Q: The target is a bacterial PIN domain-containing protein.

Target sequence: MRLLLDTHVLLWVRIDSPQLPVAFREAIADPDNIKLVSSITLAEVAVKRAVGKLRAPDDFAAGLESIGLDHLAFDHRHARTLDRLPLLHRDPFDRMLVAQAISEDVPFLTVDQHCLAYDVRTL

Starting minibinder sequence: SEEEKLEKEFYEKLAEVAYYIYKKGNEELMFEMIELFIEMLAKGVSAKELISDLEEFKRGVEKGKDNIEELQLLLIR

A: All the structures and effects on binding described here come from a prediction model, with no laboratory measurement behind them.

Q: With the starting design as the template, what does E27P do? The binder's E27, in helix 2, forms a salt bridge with the target's K53.

A: The variant comes out far behind in the prediction. The model finds no reliable placement for it on the target. Proline removes the charge that pairs with K53 and lacks the backbone NH used in helical hydrogen bonds, so either effect could contribute.

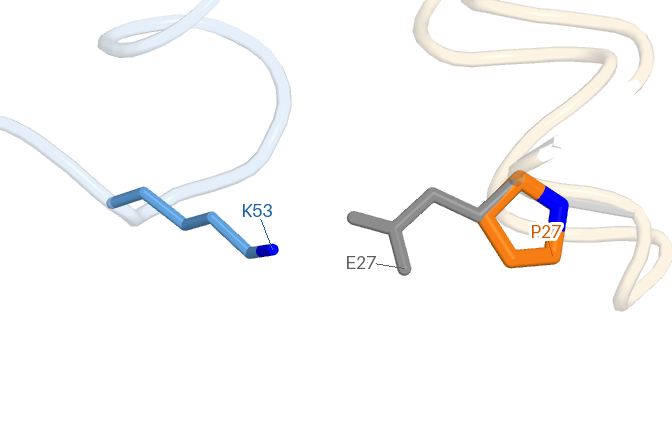
E27P laid onto the template's pose near target K53, with the old side chain gray, the new one orange and target residues blue. In every panel, a dashed line is a polar contact in that particular model; the text counts only contacts that most of the models share.

Q: What about Y22L+F31E? The binder's Y22 rests against target V51 and K53, and its F31 against target R90 and P92.

A: By the model, this pair is less likely to bind, and its position on the target is uncertain. Losing two aromatic rings, one of them to a charged side chain, probably costs nonpolar contact, but the effects of the swaps cannot be separated.

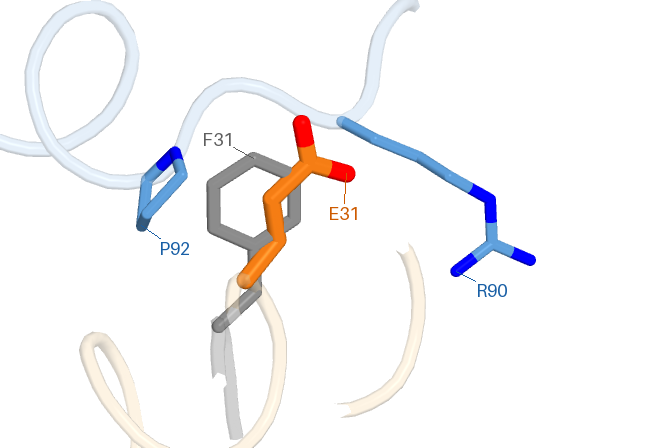
F31E beside target R90 and P92.

Q: The binder's E35 forms a salt bridge with target R95 and touches M96, while its A42 lies against target F74 and D75. How does E35I+A42L fare?

A: It falls far behind the template in the prediction, with no dependable pose to inspect. Isoleucine cannot make the salt bridge, and leucine may be too large for alanine's space. Either swap or both could be responsible.

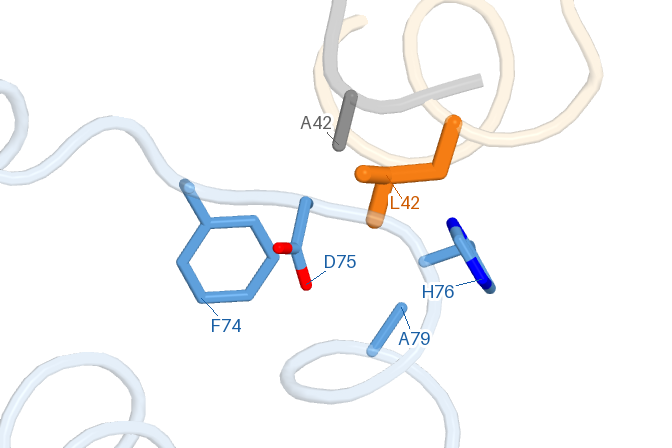
A42L with target F74, D75, H76 and A79.

Q: And E7F? The binder's E7, in helix 1, has no consistent contact with the target.

A: The prediction is essentially unchanged, so the starting design remains the template. Phenylalanine finds no lasting partner either, which suggests that a hydrophobic ring adds little at this spot.

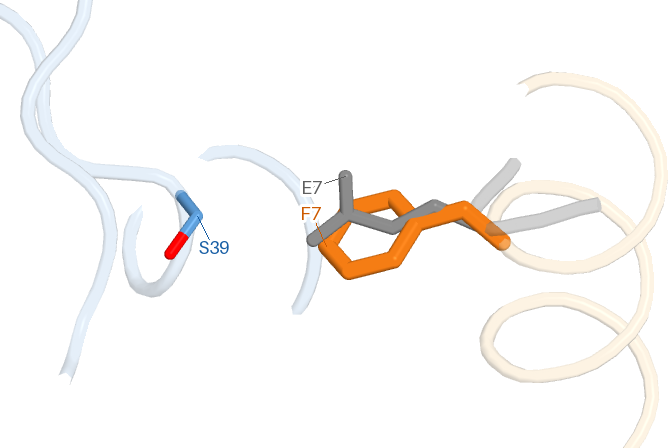
E7F near target S39.

Q: The binder's K43, in helix 2, also lacks a regular partner on the target. What happens with K43N?

A: This variant comes out far ahead in the prediction and becomes the template. The new N43 only grazes target H76, too little contact to explain so large a gain. Perhaps asparagine helps the neighboring binder backbone settle against the target.

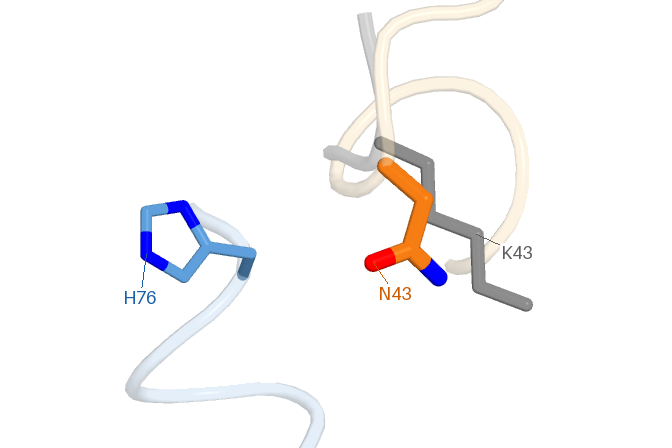
K43N beside target H76.

Q: What does E35Y do on that template? The binder's glutamate has been pairing with target R95 and touching M96.

A: The two designs are about level in the prediction, and E35 stays. Tyrosine hydrogen-bonds to target R95 and lies against L82, P92 and M96, while the binder's E39 loses contact with L82. The added packing may offset what is lost, so a negative charge at position 35 does not appear essential.

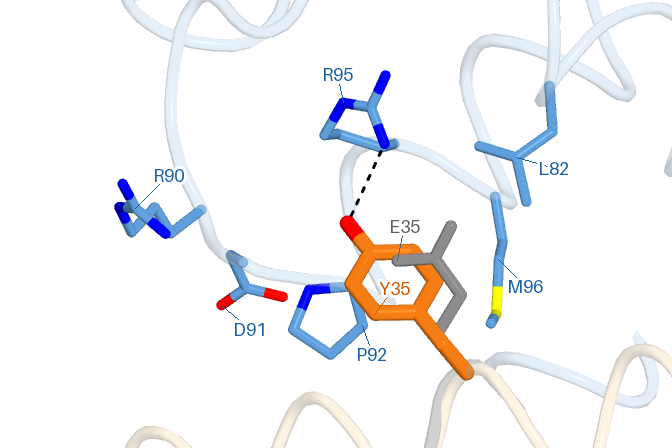
E35Y among target L82, P92, R95 and M96.

Q: How about Y11F+E35D? The binder's Y11, in helix 1, touches target A43, and its E35 meets target R95 and M96.

A: The model makes this variant much less likely to bind. F11 contacts target S39, L42 and A43, and D35 keeps the R95 salt bridge but no longer reaches M96. The binder's L14 gains target V47, while its I38 and E39 lose target I40 and L82, respectively. Thinner packing along helix 2 may be the cost, though the missing tyrosine hydroxyl could also matter.

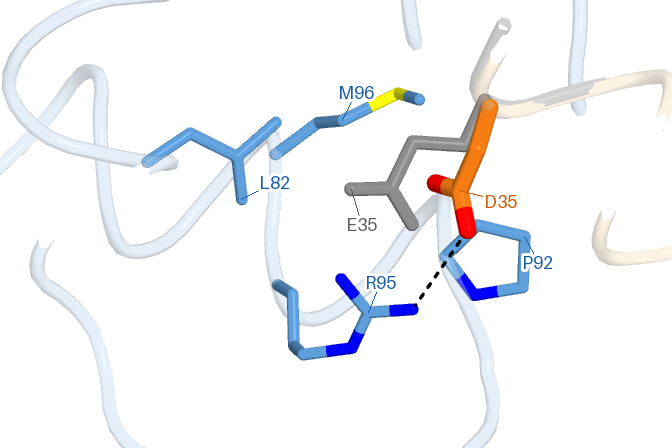
E35D with target L82, P92, R95 and M96.

Q: The binder's E39 leans on target L82 and sits near the negatively charged D83. What is the effect of E39K?

A: It comes out ahead in the prediction, so the template now carries K43N+E39K. Lysine keeps the L82 contact and forms a salt bridge with D83. The likely benefit is that repulsion becomes attraction, while the long hydrocarbon stem still suits the target's leucine.

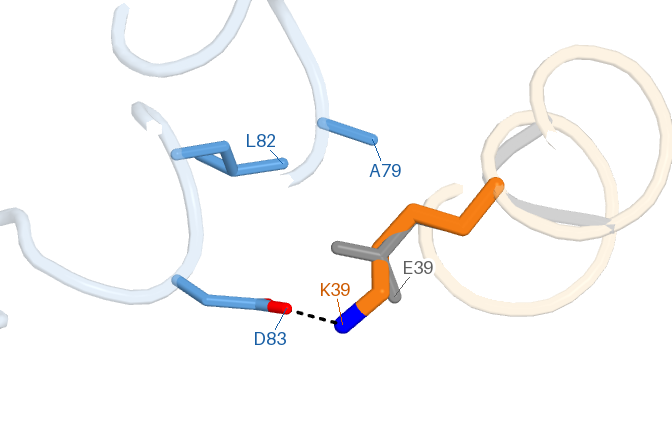
E39K with target A79, L82 and D83.

Q: What about I34V? In this template, the binder's I34 nestles against target V47, P92 and F93.

A: Predicted binding hardly moves, and I34 is kept. Of those partners, valine retains only F93, while the binder's E35 picks up target P92. A slightly smaller hydrophobic side chain seems sufficient here.

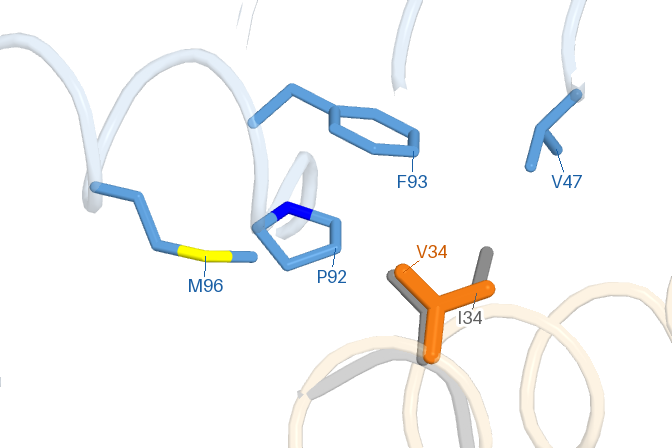
I34V among target V47, P92, F93 and M96.

Q: The binder's A42 touches target F74 and D75, and its backbone now hydrogen-bonds to the backbone of target H76. How does A42M do?

A: It is far less likely to bind, by the model, which cannot settle on a bound arrangement. The two backbones come close here, probably leaving room for a methyl group but not for methionine's long side chain.

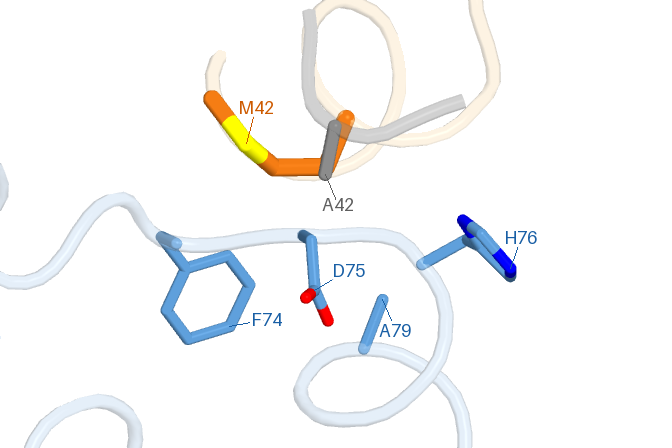
A42M with target F74, D75, H76 and A79.

Q: And A42V, replacing that same alanine beside target F74, D75 and H76?

A: The prediction puts it far behind too. Valine still touches F74 and D75, but the backbone hydrogen bond to H76 disappears. Its branched side chain may hold the chains apart, and it also favors a helix less than alanine does.

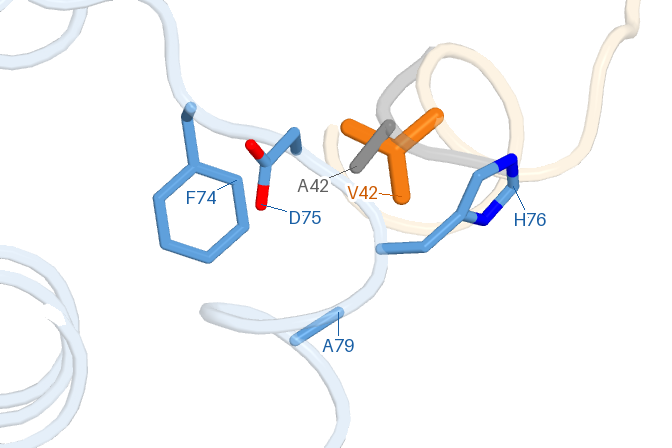
A42V with target F74, D75, H76 and A79.

Q: In helix 1, the binder's A18 sits against target V47. What comes of A18M?

A: The variant lands far behind in the prediction. Methionine still meets V47 and gains no other partner, while the binder's I34 loses its own contact with V47. The extra bulk plausibly disturbs how the two binder helices share this target residue.

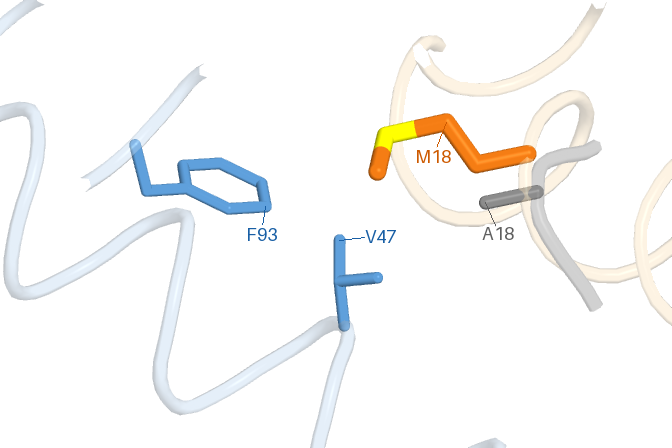
A18M near target V47 and F93.

Q: What does Y11T do, given that the binder's tyrosine rests on target A43?

A: Binding becomes much less likely, by the model. Threonine only brushes A43, and the binder shifts on the target. The large ring may brace helix 1 across a distance that a short, polar side chain cannot span.

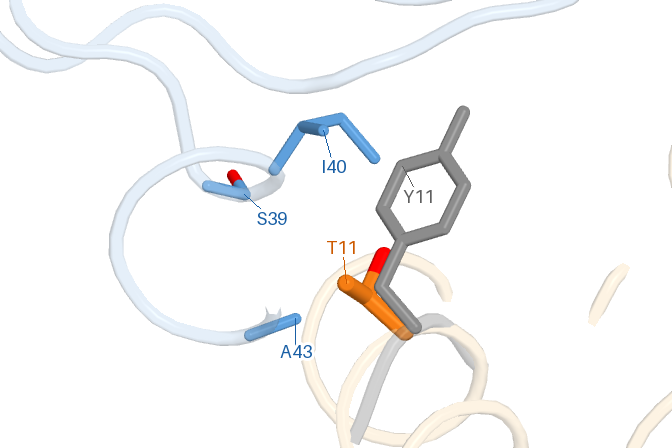
Y11T near target S39, I40 and A43, with the old binder laid onto the new pose.

Q: The binder's N43 makes only a glancing contact with target H76. How does N43S compare?

A: It comes out behind in the prediction, so N43 stays. Serine has no persistent target contact, and the binder's A42 loses its backbone hydrogen bond to H76. This supports the idea that asparagine helps position the backbone next door.

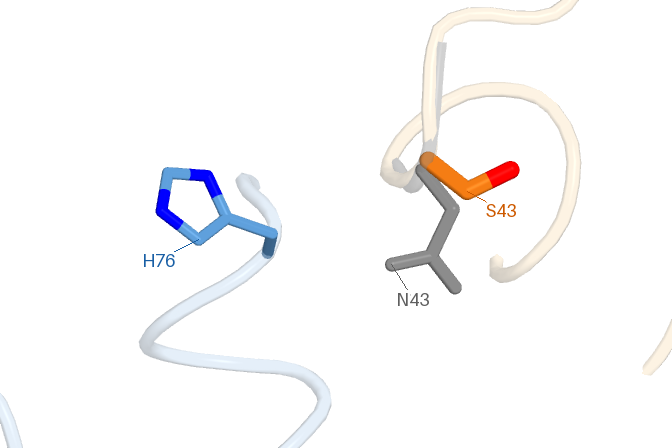
N43S beside target H76.

Q: What about Y19K+I38M? The binder's Y19 lies against target A50 and V51, and its I38 against target I40, F74 and M96.

A: The pair is more likely to bind, by the model, and both swaps join the template. K19 touches only A50, while M38 trades I40 for target A43 and keeps F74 and M96. The binder's Y11 gains target L42, its I34 loses target V47, and its E35 loses target M96. Flexible methionine may fit this hydrophobic patch better, but neither swap can be credited alone.

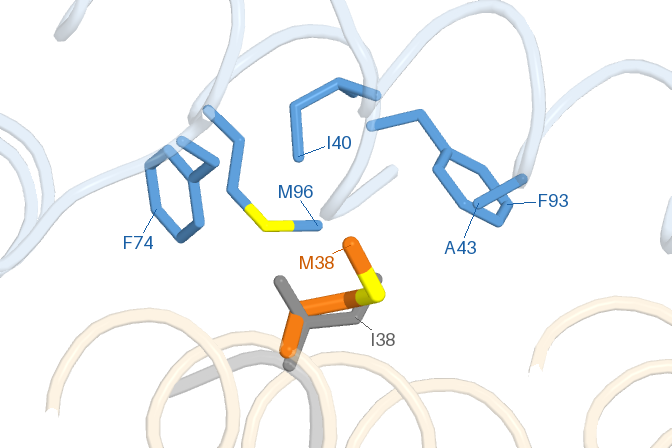
I38M among target I40, A43, F74, F93 and M96.

Q: The binder's L14 now touches target V47, and its E35 meets target L82, sits near D83 and pairs with R95. What happens with L14F+E35Q?

A: In the prediction, it drops far behind. F14 contacts target A43 and V47, and Q35 keeps L82 but has a hydrogen bond to R95 in place of the salt bridge. The binder's M38 gains target I40, and its Y11 loses target L42. Since uncharged tyrosine is tolerated at position 35 on an earlier template, crowding by F14 is plausible, though glutamine may contribute.

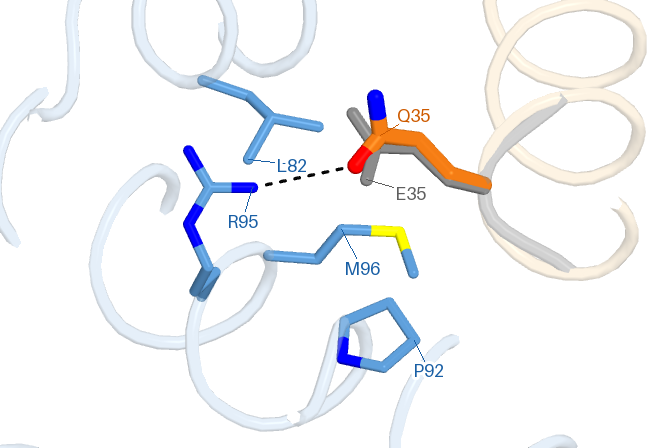
E35Q with target L82, P92, R95 and M96.

Q: And L74A? The binder's L74, in helix 4, makes no sustained contact with the target.

A: The model rates it about the same, and the template is unchanged. Alanine does not engage the target either, presumably because this position lies away from the interface.

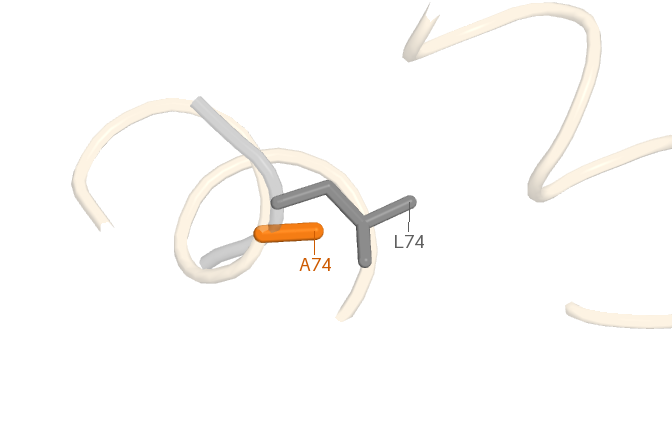
L74A, with no target residue close enough to draw.

Q: The binder's M38 contacts target A43, F74 and M96, while its K39 touches target L82 and pairs with D83. How does M38Y+K39T fare?

A: It roughly ties in the prediction and is not carried forward. Y38 keeps methionine's partners and adds target I40, whereas T39 loses the salt bridge and only skims F74 and L82. The binder's E7 gains a hydrogen bond to target S39, its Y11 reaches target A46, and its E35 is no longer close to D83. These gains may balance the lost charge pair.

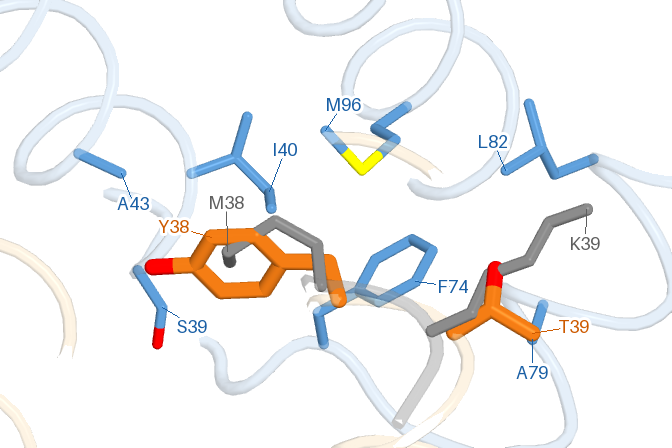
M38Y+K39T with target I40, A43, F74, L82 and M96.

Q: What about M38L+A42Y? The binder's M38 meets target A43, F74 and M96, and its A42 touches target F74 and D75 and has the backbone bond to H76.

A: This variant is far less likely to bind, by the model. L38 exchanges F74 for target F93, and Y42 lies on target I40 and F74 without the H76 bond. The binder's E35 also parts from target L82 and D83. Bulk at position 42 is the likeliest cause, given the single swaps there, though leucine's share is unknown.

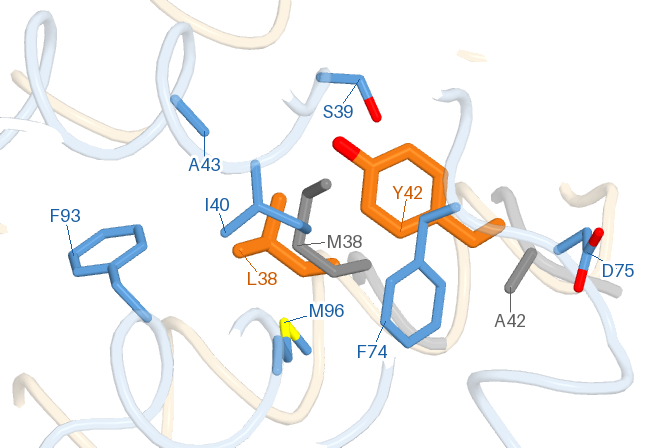
M38L+A42Y among target I40, A43, F74, D75, F93 and M96.

Q: Which design ranks best overall?

A: The template carrying Y19K+I38M+E39K+K43N does. It comes out far ahead of the start in the prediction, and its interface is modelled with confidence.

Final sequence: SEEEKLEKEFYEKLAEVAKYIYKKGNEELMFEMIELFMKMLANGVSAKELISDLEEFKRGVEKGKDNIEELQLLLIR

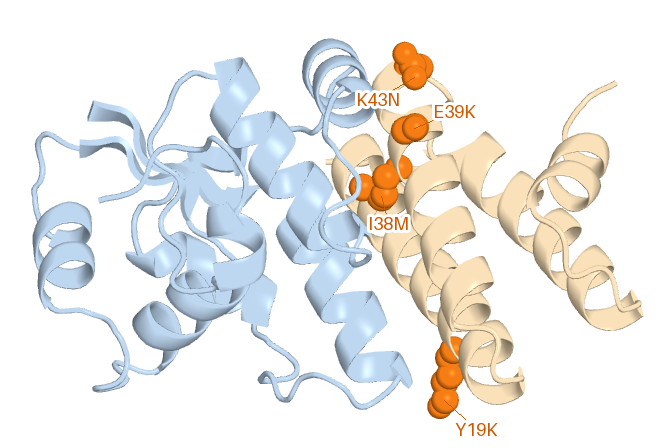
The whole final complex, with the target pale blue, the binder pale orange and side chains that differ from the start as orange spheres.

Q: What does this target want from a binder?

A: The predictions favor two helices presenting a closely fitted hydrophobic face bordered by complementary charges. On binder helix 1, that means a large ring at Y11 against target L42 and A43, with L14, A15 and a small A18 around target V47. The binder's Y22 covers target V51 and K53, and its F31, on helix 2, covers target R90 and P92, though the evidence for those two rings is joint.

Along helix 2, the model favors a hydrophobic residue at position 34 against target F93, and a sizeable one at 38 against target A43, F74 and M96, with M38 preferred in combination with K19. The binder's E27, E28, E35 and K39 pair with target K53, R90, R95 and D83, respectively, although tyrosine also serves at 35. Alanine at 42 and asparagine at 43 appear to support the backbone hydrogen bond to target H76.

The predictions argue against larger side chains at binder positions 18 and 42, a short one at 11, proline at 27 and a negative charge at 39. They show no gain from the swaps at 7 and 74.